Interviewer: What chemical problem does this site pose?

Designer: The target, a helix-turn-helix domain-containing protein from Acinetobacter, presents helices and loops where opposite charges, hydrophobic side chains and exposed backbone lie close together. A binder has to cover the greasy parts while giving the polar groups partners in place of water.

Interviewer: The target sequence is: MLDKKFFNTPLGLKHILAYELYVTHGLYQKDIAKFLGCSNNTVANYVKKLNKYKHLNDFKVLIEAKSDQVKDALIQINNSTNFPIS

The starting antibody Fv is: VH: QVQLQQSGPRLVRPSQTLSLTCAISGDSLTSNFRYWNWIRQSPSRGLEWLGYTDDDDDDGNDYAVSVKSRITVNPDTSRNQFTLQLNSVTPEDTALYYCARGLLSTVFNYWGQGTLVTVSS VL: QSALTQPASVSGSPGQSITISCTGTSSDIGRKNLVSWYQQHPDKAPKVLLYYVSIRASGVSSRFSGSKSGNTASLTISGLQAEDQADYHCSSRSSGGNLVFGGGTKLTVL

Backbone model:
Amino acid sequence: MLDKKFFNTPLGLKHILAYELYVTHGLYQKDIAKFLGCSNNTVANYVKKLNKYKHLNDFKVLIEAKSDQVKDALIQINNSTNFPIS
Amino acid sequence: QVQLQQSGPRLVRPSQTLSLTCAISGDSLTSNFRYWNWIRQSPSRGLEWLGYTDDDDDDGNDYAVSVKSRITVNPDTSRNQFTLQLNSVTPEDTALYYCARGLLSTVFNYWGQGTLVTVSS
Amino acid sequence: QSALTQPASVSGSPGQSITISCTGTSSDIGRKNLVSWYQQHPDKAPKVLLYYVSIRASGVSSRFSGSKSGNTASLTISGLQAEDQADYHCSSRSSGGNLVFGGGTKLTVL
Repeated sequence: MLDKKFFNTPLGLKHILAYELYVTHGLYQKDIAKFLGCSNNTVANYVKKLNKYKHLNDFKVLIEAKSDQVKDALIQINNSTNFPIS
Repeated sequence: QVQLQQSGPRLVRPSQTLSLTCAISGDSLTSNFRYWNWIRQSPSRGLEWLGYTDDDDDDGNDYAVSVKSRITVNPDTSRNQFTLQLNSVTPEDTALYYCARGLLSTVFNYWGQGTLVTVSS
Repeated sequence: QSALTQPASVSGSPGQSITISCTGTSSDIGRKNLVSWYQQHPDKAPKVLLYYVSIRASGVSSRFSGSKSGNTASLTISGLQAEDQADYHCSSRSSGGNLVFGGGTKLTVL
């Protein structure tokens, strides 16, 4: 069961960003880690945690709901900025 | 604004080393998310990625399999530039060579002016 | 031989829409959104139009759009203009980590 309230927190958003940037957009984990302000291992753990849900409709809806934040992250990385919420 | 300025010889004899330099202005070699690439273009092969340096990391260089045994990309942080060395060249290395800034290794958003290098006797 | 397949040429008239395809495998296109598109006028370096399939680079007209379905990415140019006559290249990252380009497509505006 997805905890939708968690994914509206900064930590929850970092999980979504790690998953989408790595799985959907193919960024290297080292670059995602620099953006999110964490370790490569933390990025790998976030991706692993969310990968279990990749086939659930509720998860697909959640990912779509965060699509603007993912796009903003790609643009922010293009401008060499860190993620504003730690 | 970011500019990449290439320099180096345009004629190289077979078996010698091709050397090109790319000077960066408006950005820093060591900035995050930058991958500093060499790409070449010929009528027979089209655009061909050769390799990059990421001066920011221990895993800082990666090279195309087709040239991996002959290529080195060297960063020079003090001059804010990077170089291509391609050893043991043949006429098949004749191409238009570009340096390019890659965002996240995949998005080449600034390119040098190009240097046509001819490899012949 | 390029790893990504593009048509050698396409043509269109001013004001029309055209689409250029870029076909690879699941490992270089299908599974990830890494496709970029470049425009190259004669004697010029390539210029990035789109990255991550559909994100337009700064200053690129909204006439340029990108999409992906399965193992095929597409560049669509609407409202075709004479200055769109150029070569167009797609790129992605292969499963081995190499960056790969398509063979290029020459767009002629008639």

How should I read the results?

Designer: All structures and changes in binding here are computed, not measured. Each mutant is compared with the template, meaning the best design so far. Binder residues carry VH or VL, and numbering runs sequentially along each chain.

Interviewer: How does VH Y35H + VL N33L look for binding?

Designer: Poor; predicted binding deteriorates. In the template, VH Y35 in CDR-H1 lies against target Y28, K30 and D31 and hydrogen-bonds to D31. VL N33 in CDR-L1 touches target H25 and forms a backbone-to-backbone hydrogen bond with target T24. The mutant has no reliable placement on the target, and neither mutation can be blamed alone.

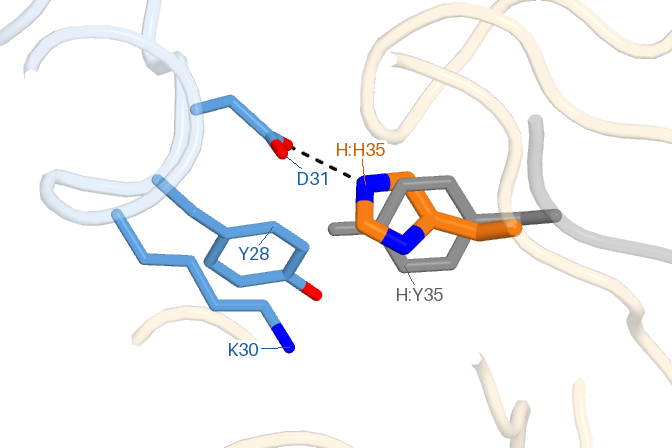
VH Y35H is shown with the old side chain gray, the new one orange, and target Y28, K30 and D31 blue. These views use one predicted model apiece and draw its polar contacts as dashes; the text counts only contacts that most of the models share.

Interviewer: I only have budget for mutants that improve binding. Does VL K32S qualify?

Designer: It doesn't; computed binding goes down. This CDR-L1 lysine hydrogen-bonds to the backbone of target Y22 and V23 and rests on G26. Serine is probably too short to reach those backbone groups, although how the mutant sits is uncertain.

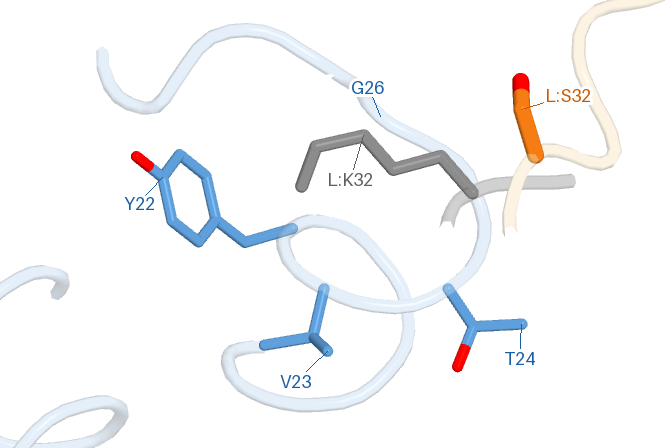
VL K32S is shown beside target Y22, V23, T24 and G26.

Interviewer: After VH D54F + VL G97L, does the binder bind more or less avidly?

Designer: Less avidly, the prediction suggests. VH D54 in CDR-H2 forms a salt bridge with target K30, which phenylalanine cannot make. VL G97 in CDR-L3 has no lasting target contact, but replacing glycine can strain a loop. With no dependable structure for the mutant, either explanation remains possible.

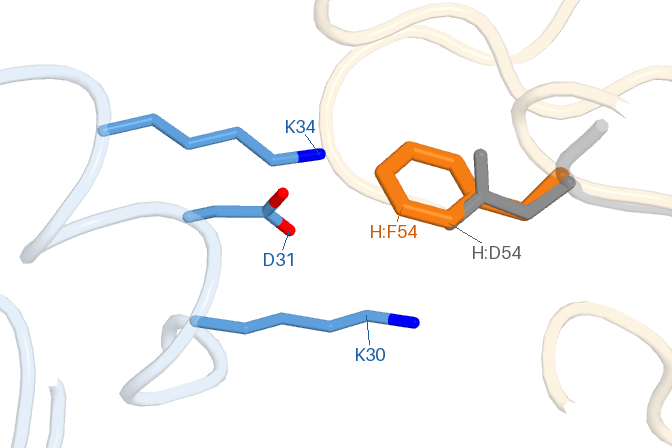
VH D54F, overlaid on the template's bound position, is shown with target K30, D31 and K34.

Interviewer: Is VH D57G + VL N33D better, worse or the same as the template?

Designer: Worse, as modelled. VH D57 in CDR-H2 makes no consistent contact, whereas VL N33 sits at target T24 and H25. A negative charge there may be unwelcome, or glycine may loosen CDR-H2. The mutant's binding geometry is too uncertain to say which.

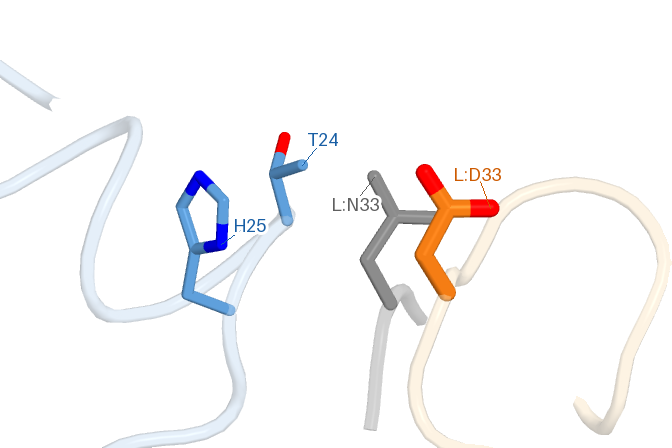
VL N33D is shown next to target T24 and H25.

Interviewer: How does VH Y35S + VH L104Y look?

Designer: Very poor; predicted binding deteriorates sharply. VH L104 in CDR-H3 nestles against target L27, D31 and I77, while VH Y35 supplies a ring against target Y28 and a hydrogen bond to D31. No trustworthy complex emerges. Serine may leave a gap and tyrosine may crowd the leucine's space, but their effects are not separated. The starting design remains the template.

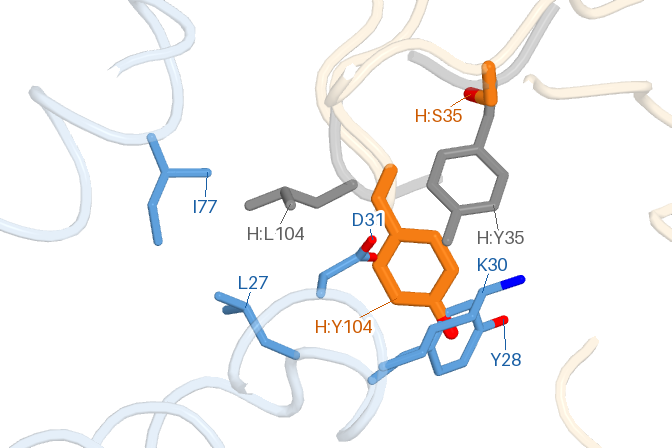
VH Y35S + VH L104Y, overlaid on the template's bound position, is shown with target L27, Y28, K30, D31 and I77.

Interviewer: Does VH S105H qualify for my budget?

Designer: It qualifies; predicted binding goes up. The CDR-H3 serine only grazes target Y28, whereas histidine packs against it. The larger, aromatic side chain plausibly fills space beside the tyrosine ring that serine leaves empty. This mutant becomes the template.

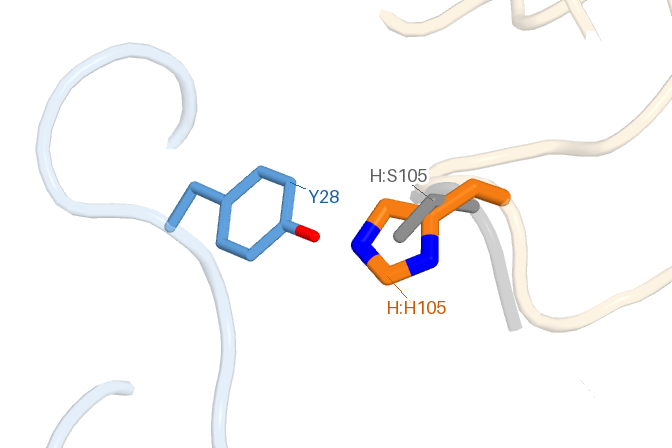
VH S105H is shown beside target Y28.

Interviewer: After VL Y51T, is binding more or less avid?

Designer: Far less avid, by the prediction. Although VL Y51 is a framework residue, it lies against target N78 and hydrogen-bonds to it. Threonine also has a hydroxyl but probably lacks the reach. That is an inference, since the mutant cannot be placed with confidence.

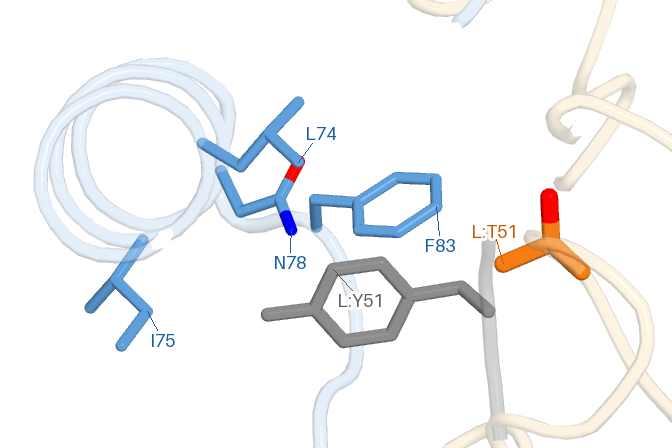
VL Y51T is shown with target L74, I75, N78 and F83.

Interviewer: Is VH L103Q better, worse or the same?

Designer: Better, as computed. This CDR-H3 position keeps its packing against target N78, and glutamine adds a hydrogen bond to the backbone of target I77. An amide seems to suit this polar helix end. Nearby, VH H105 gains contact with target L27 and a hydrogen bond to the target G26 backbone, while VL R93 loses its own bond to that backbone. The mutation is carried forward.

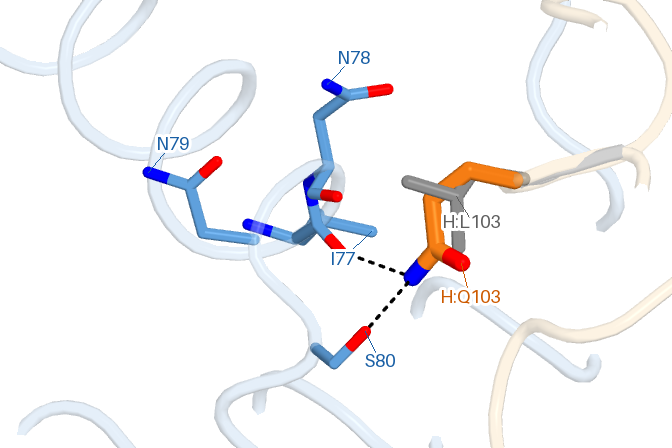
VH L103Q is shown with target I77, N78, N79 and S80.

Interviewer: How does VH D56I + VL Y51I look for binding?

Designer: Very poor; modelled binding falls steeply. In the template, VH D56 in CDR-H2 forms a salt bridge with target K30, and VL Y51 leans on target N78. The mutant lacks both the charge and the ring, and its placement is unresolved. The result echoes VL Y51T, but losing the salt bridge could also contribute.

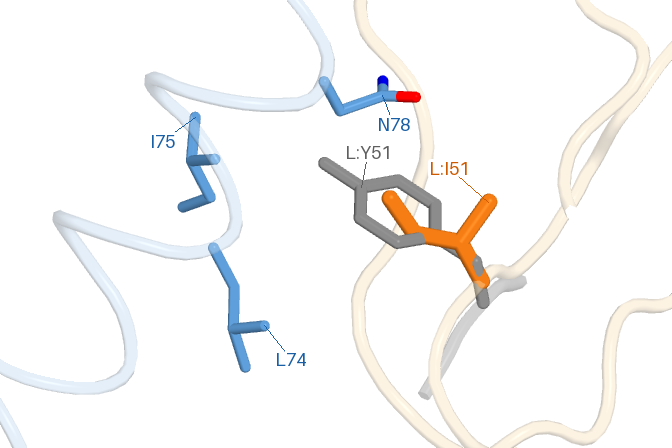
VL Y51I is shown with target L74, I75 and N78.

Interviewer: Does VH D55Y + VL S94T earn a place in the budget?

Designer: It does; predicted binding goes up. VH D55 in CDR-H2 has a salt bridge with target K34. Tyrosine trades that for packing against target K30 and a hydrogen bond to D31, and VL K32 also gains packing with target V23. VL position 94 in CDR-L3 has no stable contact before or after. The tyrosine is thus the likelier cause, though no mutant isolates it. Both mutations join the template.

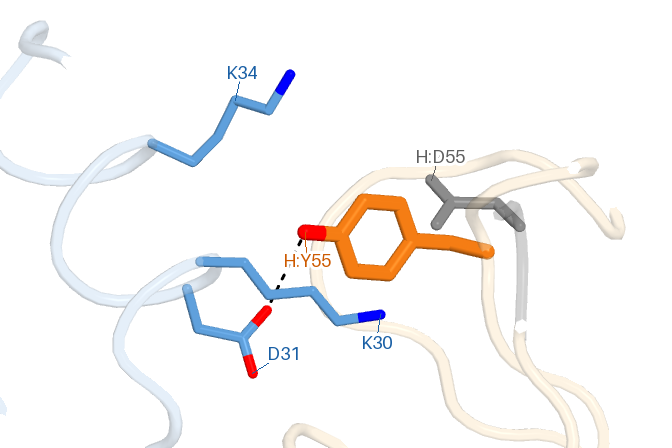
VH D55Y is shown with target K30, D31 and K34.

Interviewer: After VL R93K, does it bind more or less avidly?

Designer: Apparently neither; predicted binding looks about unchanged. The CDR-L3 arginine now only brushes target Y28. Lysine hydrogen-bonds to that residue, but VH R34 loses its bond to the target S80 backbone, so gain and loss may cancel. The template keeps arginine.

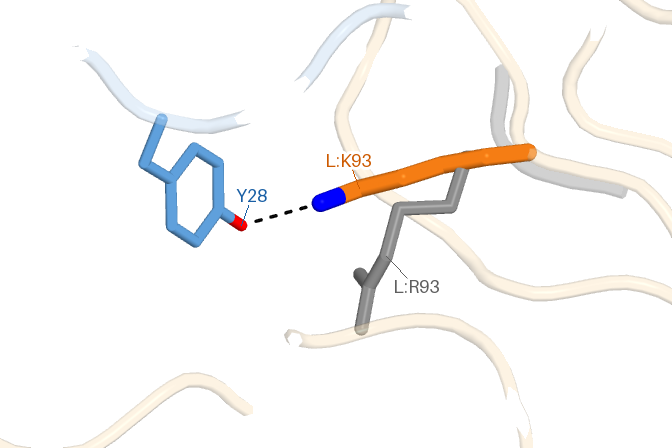
VL R93K is shown beside target Y28.

Interviewer: Is VH N109D better, worse or the same as the template?

Designer: Worse, in the prediction. Both asparagine and aspartate at this CDR-H3 position make only glancing contact with target N78, so the contacts don't explain the loss.

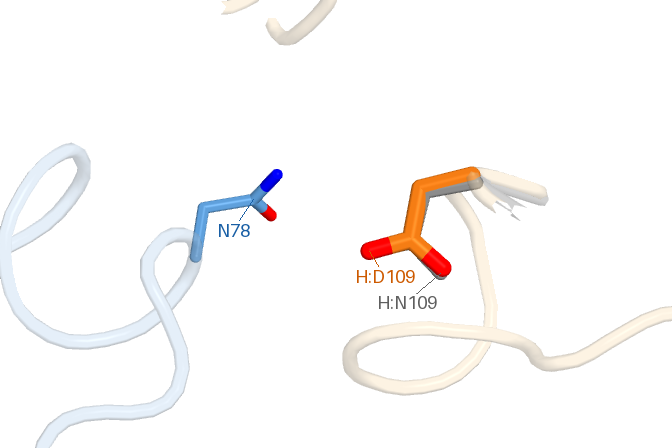
VH N109D is shown beside target N78.

Interviewer: How does VL N33Y look?

Designer: Very poor; computed binding deteriorates greatly. Yet tyrosine keeps the backbone bond to target T24 and the packing with T24 and H25. Elsewhere, VH H105 loses its bond to target G26, and VL K32 its packing with target V23. VH R34 exchanges its backbone bond to target S80 for another to that residue, and VH Q103 gains bonds to target S80 and the N78 backbone. The bulky ring may shift the binder unfavorably, despite those new bonds.

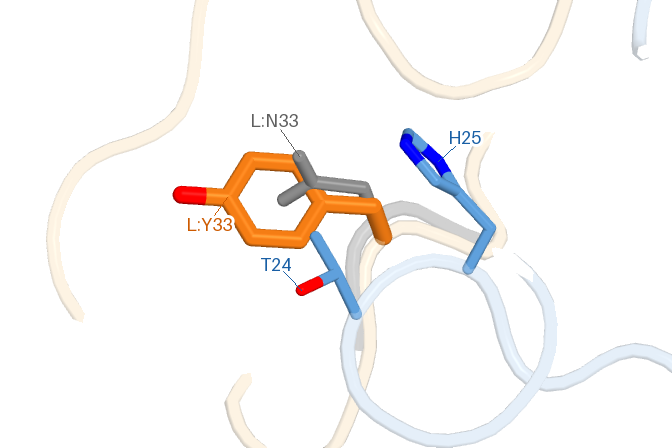
VL N33Y is shown with target T24 and H25.

Interviewer: Does VH L104H + VL L34R qualify as an improvement?

Designer: It doesn't; predicted binding goes down. VH H104 retains the leucine's contacts with target L27 and I77 but loses D31. In CDR-L1, VL L34 sits against target H25 and G26, which arginine merely skims. The hydrogen bonds of VH R34, Q103 and H105 change as they do with VL N33Y. Polar replacements may fit these spots less snugly, though either could be responsible.

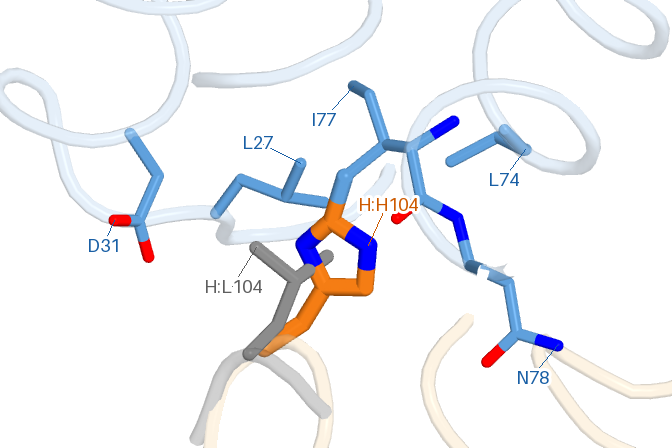
VH L104H is shown with target L27, D31, L74, I77 and N78.

Interviewer: After VH S28W, is binding more or less avid?

Designer: Apparently neither; modelled binding stays about level. Neither serine nor tryptophan at this CDR-H1 position holds a steady contact with the target, so the extra bulk seems to go unused. The template keeps serine.

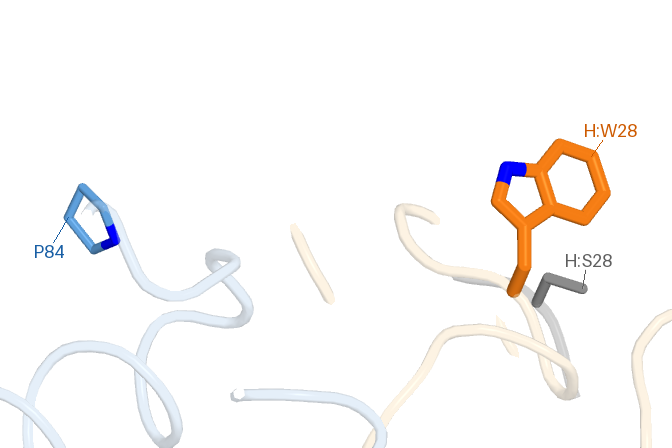
VH S28W is shown with target P84.

Interviewer: Which design is best overall?

Designer: The one carrying VH D55Y + VH L103Q + VH S105H + VL S94T. It is predicted to bind far better than the start, with moderate confidence in the modelled interface. Its sequence is: VH: QVQLQQSGPRLVRPSQTLSLTCAISGDSLTSNFRYWNWIRQSPSRGLEWLGYTDYDDDDGNDYAVSVKSRITVNPDTSRNQFTLQLNSVTPEDTALYYCARGQLHTVFNYWGQGTLVTVSS VL: QSALTQPASVSGSPGQSITISCTGTSSDIGRKNLVSWYQQHPDKAPKVLLYYVSIRASGVSSRFSGSKSGNTASLTISGLQAEDQADYHCSSRTSGGNLVFGGGTKLTVL

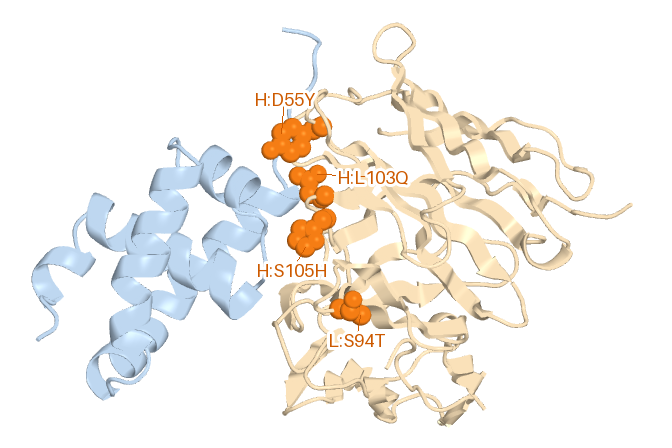
The whole final complex is shown with the target pale blue, the binder pale orange, and side chains that differ from the start as orange spheres.

Interviewer: So what does this target want from a binder?

Designer: Around target Y28, K30 and D31, the predictions favor rings and complementary polar groups: tyrosines at VH 35 and 55 bonding to target D31, an acid at VH 54 pairing with target K30, and histidine at VH 105 against target Y28. VH F33 and VH L104 give hydrophobic cover to target I77, as VL Y52 and VL I55 do to target L74. Near target N78, the favored side chains are long and can hydrogen-bond, namely glutamine at VH 103 and tyrosine at VL 51. VL K32, N33 and L34 hold the target stretch from V23 to G26 through backbone bonds and close packing.

The predictions argue against shortening VL K32 or VL Y51, putting a large ring at VL 33, or making VH 109 acidic. More tentatively, since the evidence comes from paired mutations, they favor keeping VH Y35, the acids at VH 54 and 56, and the leucines at VH 104 and VL 34.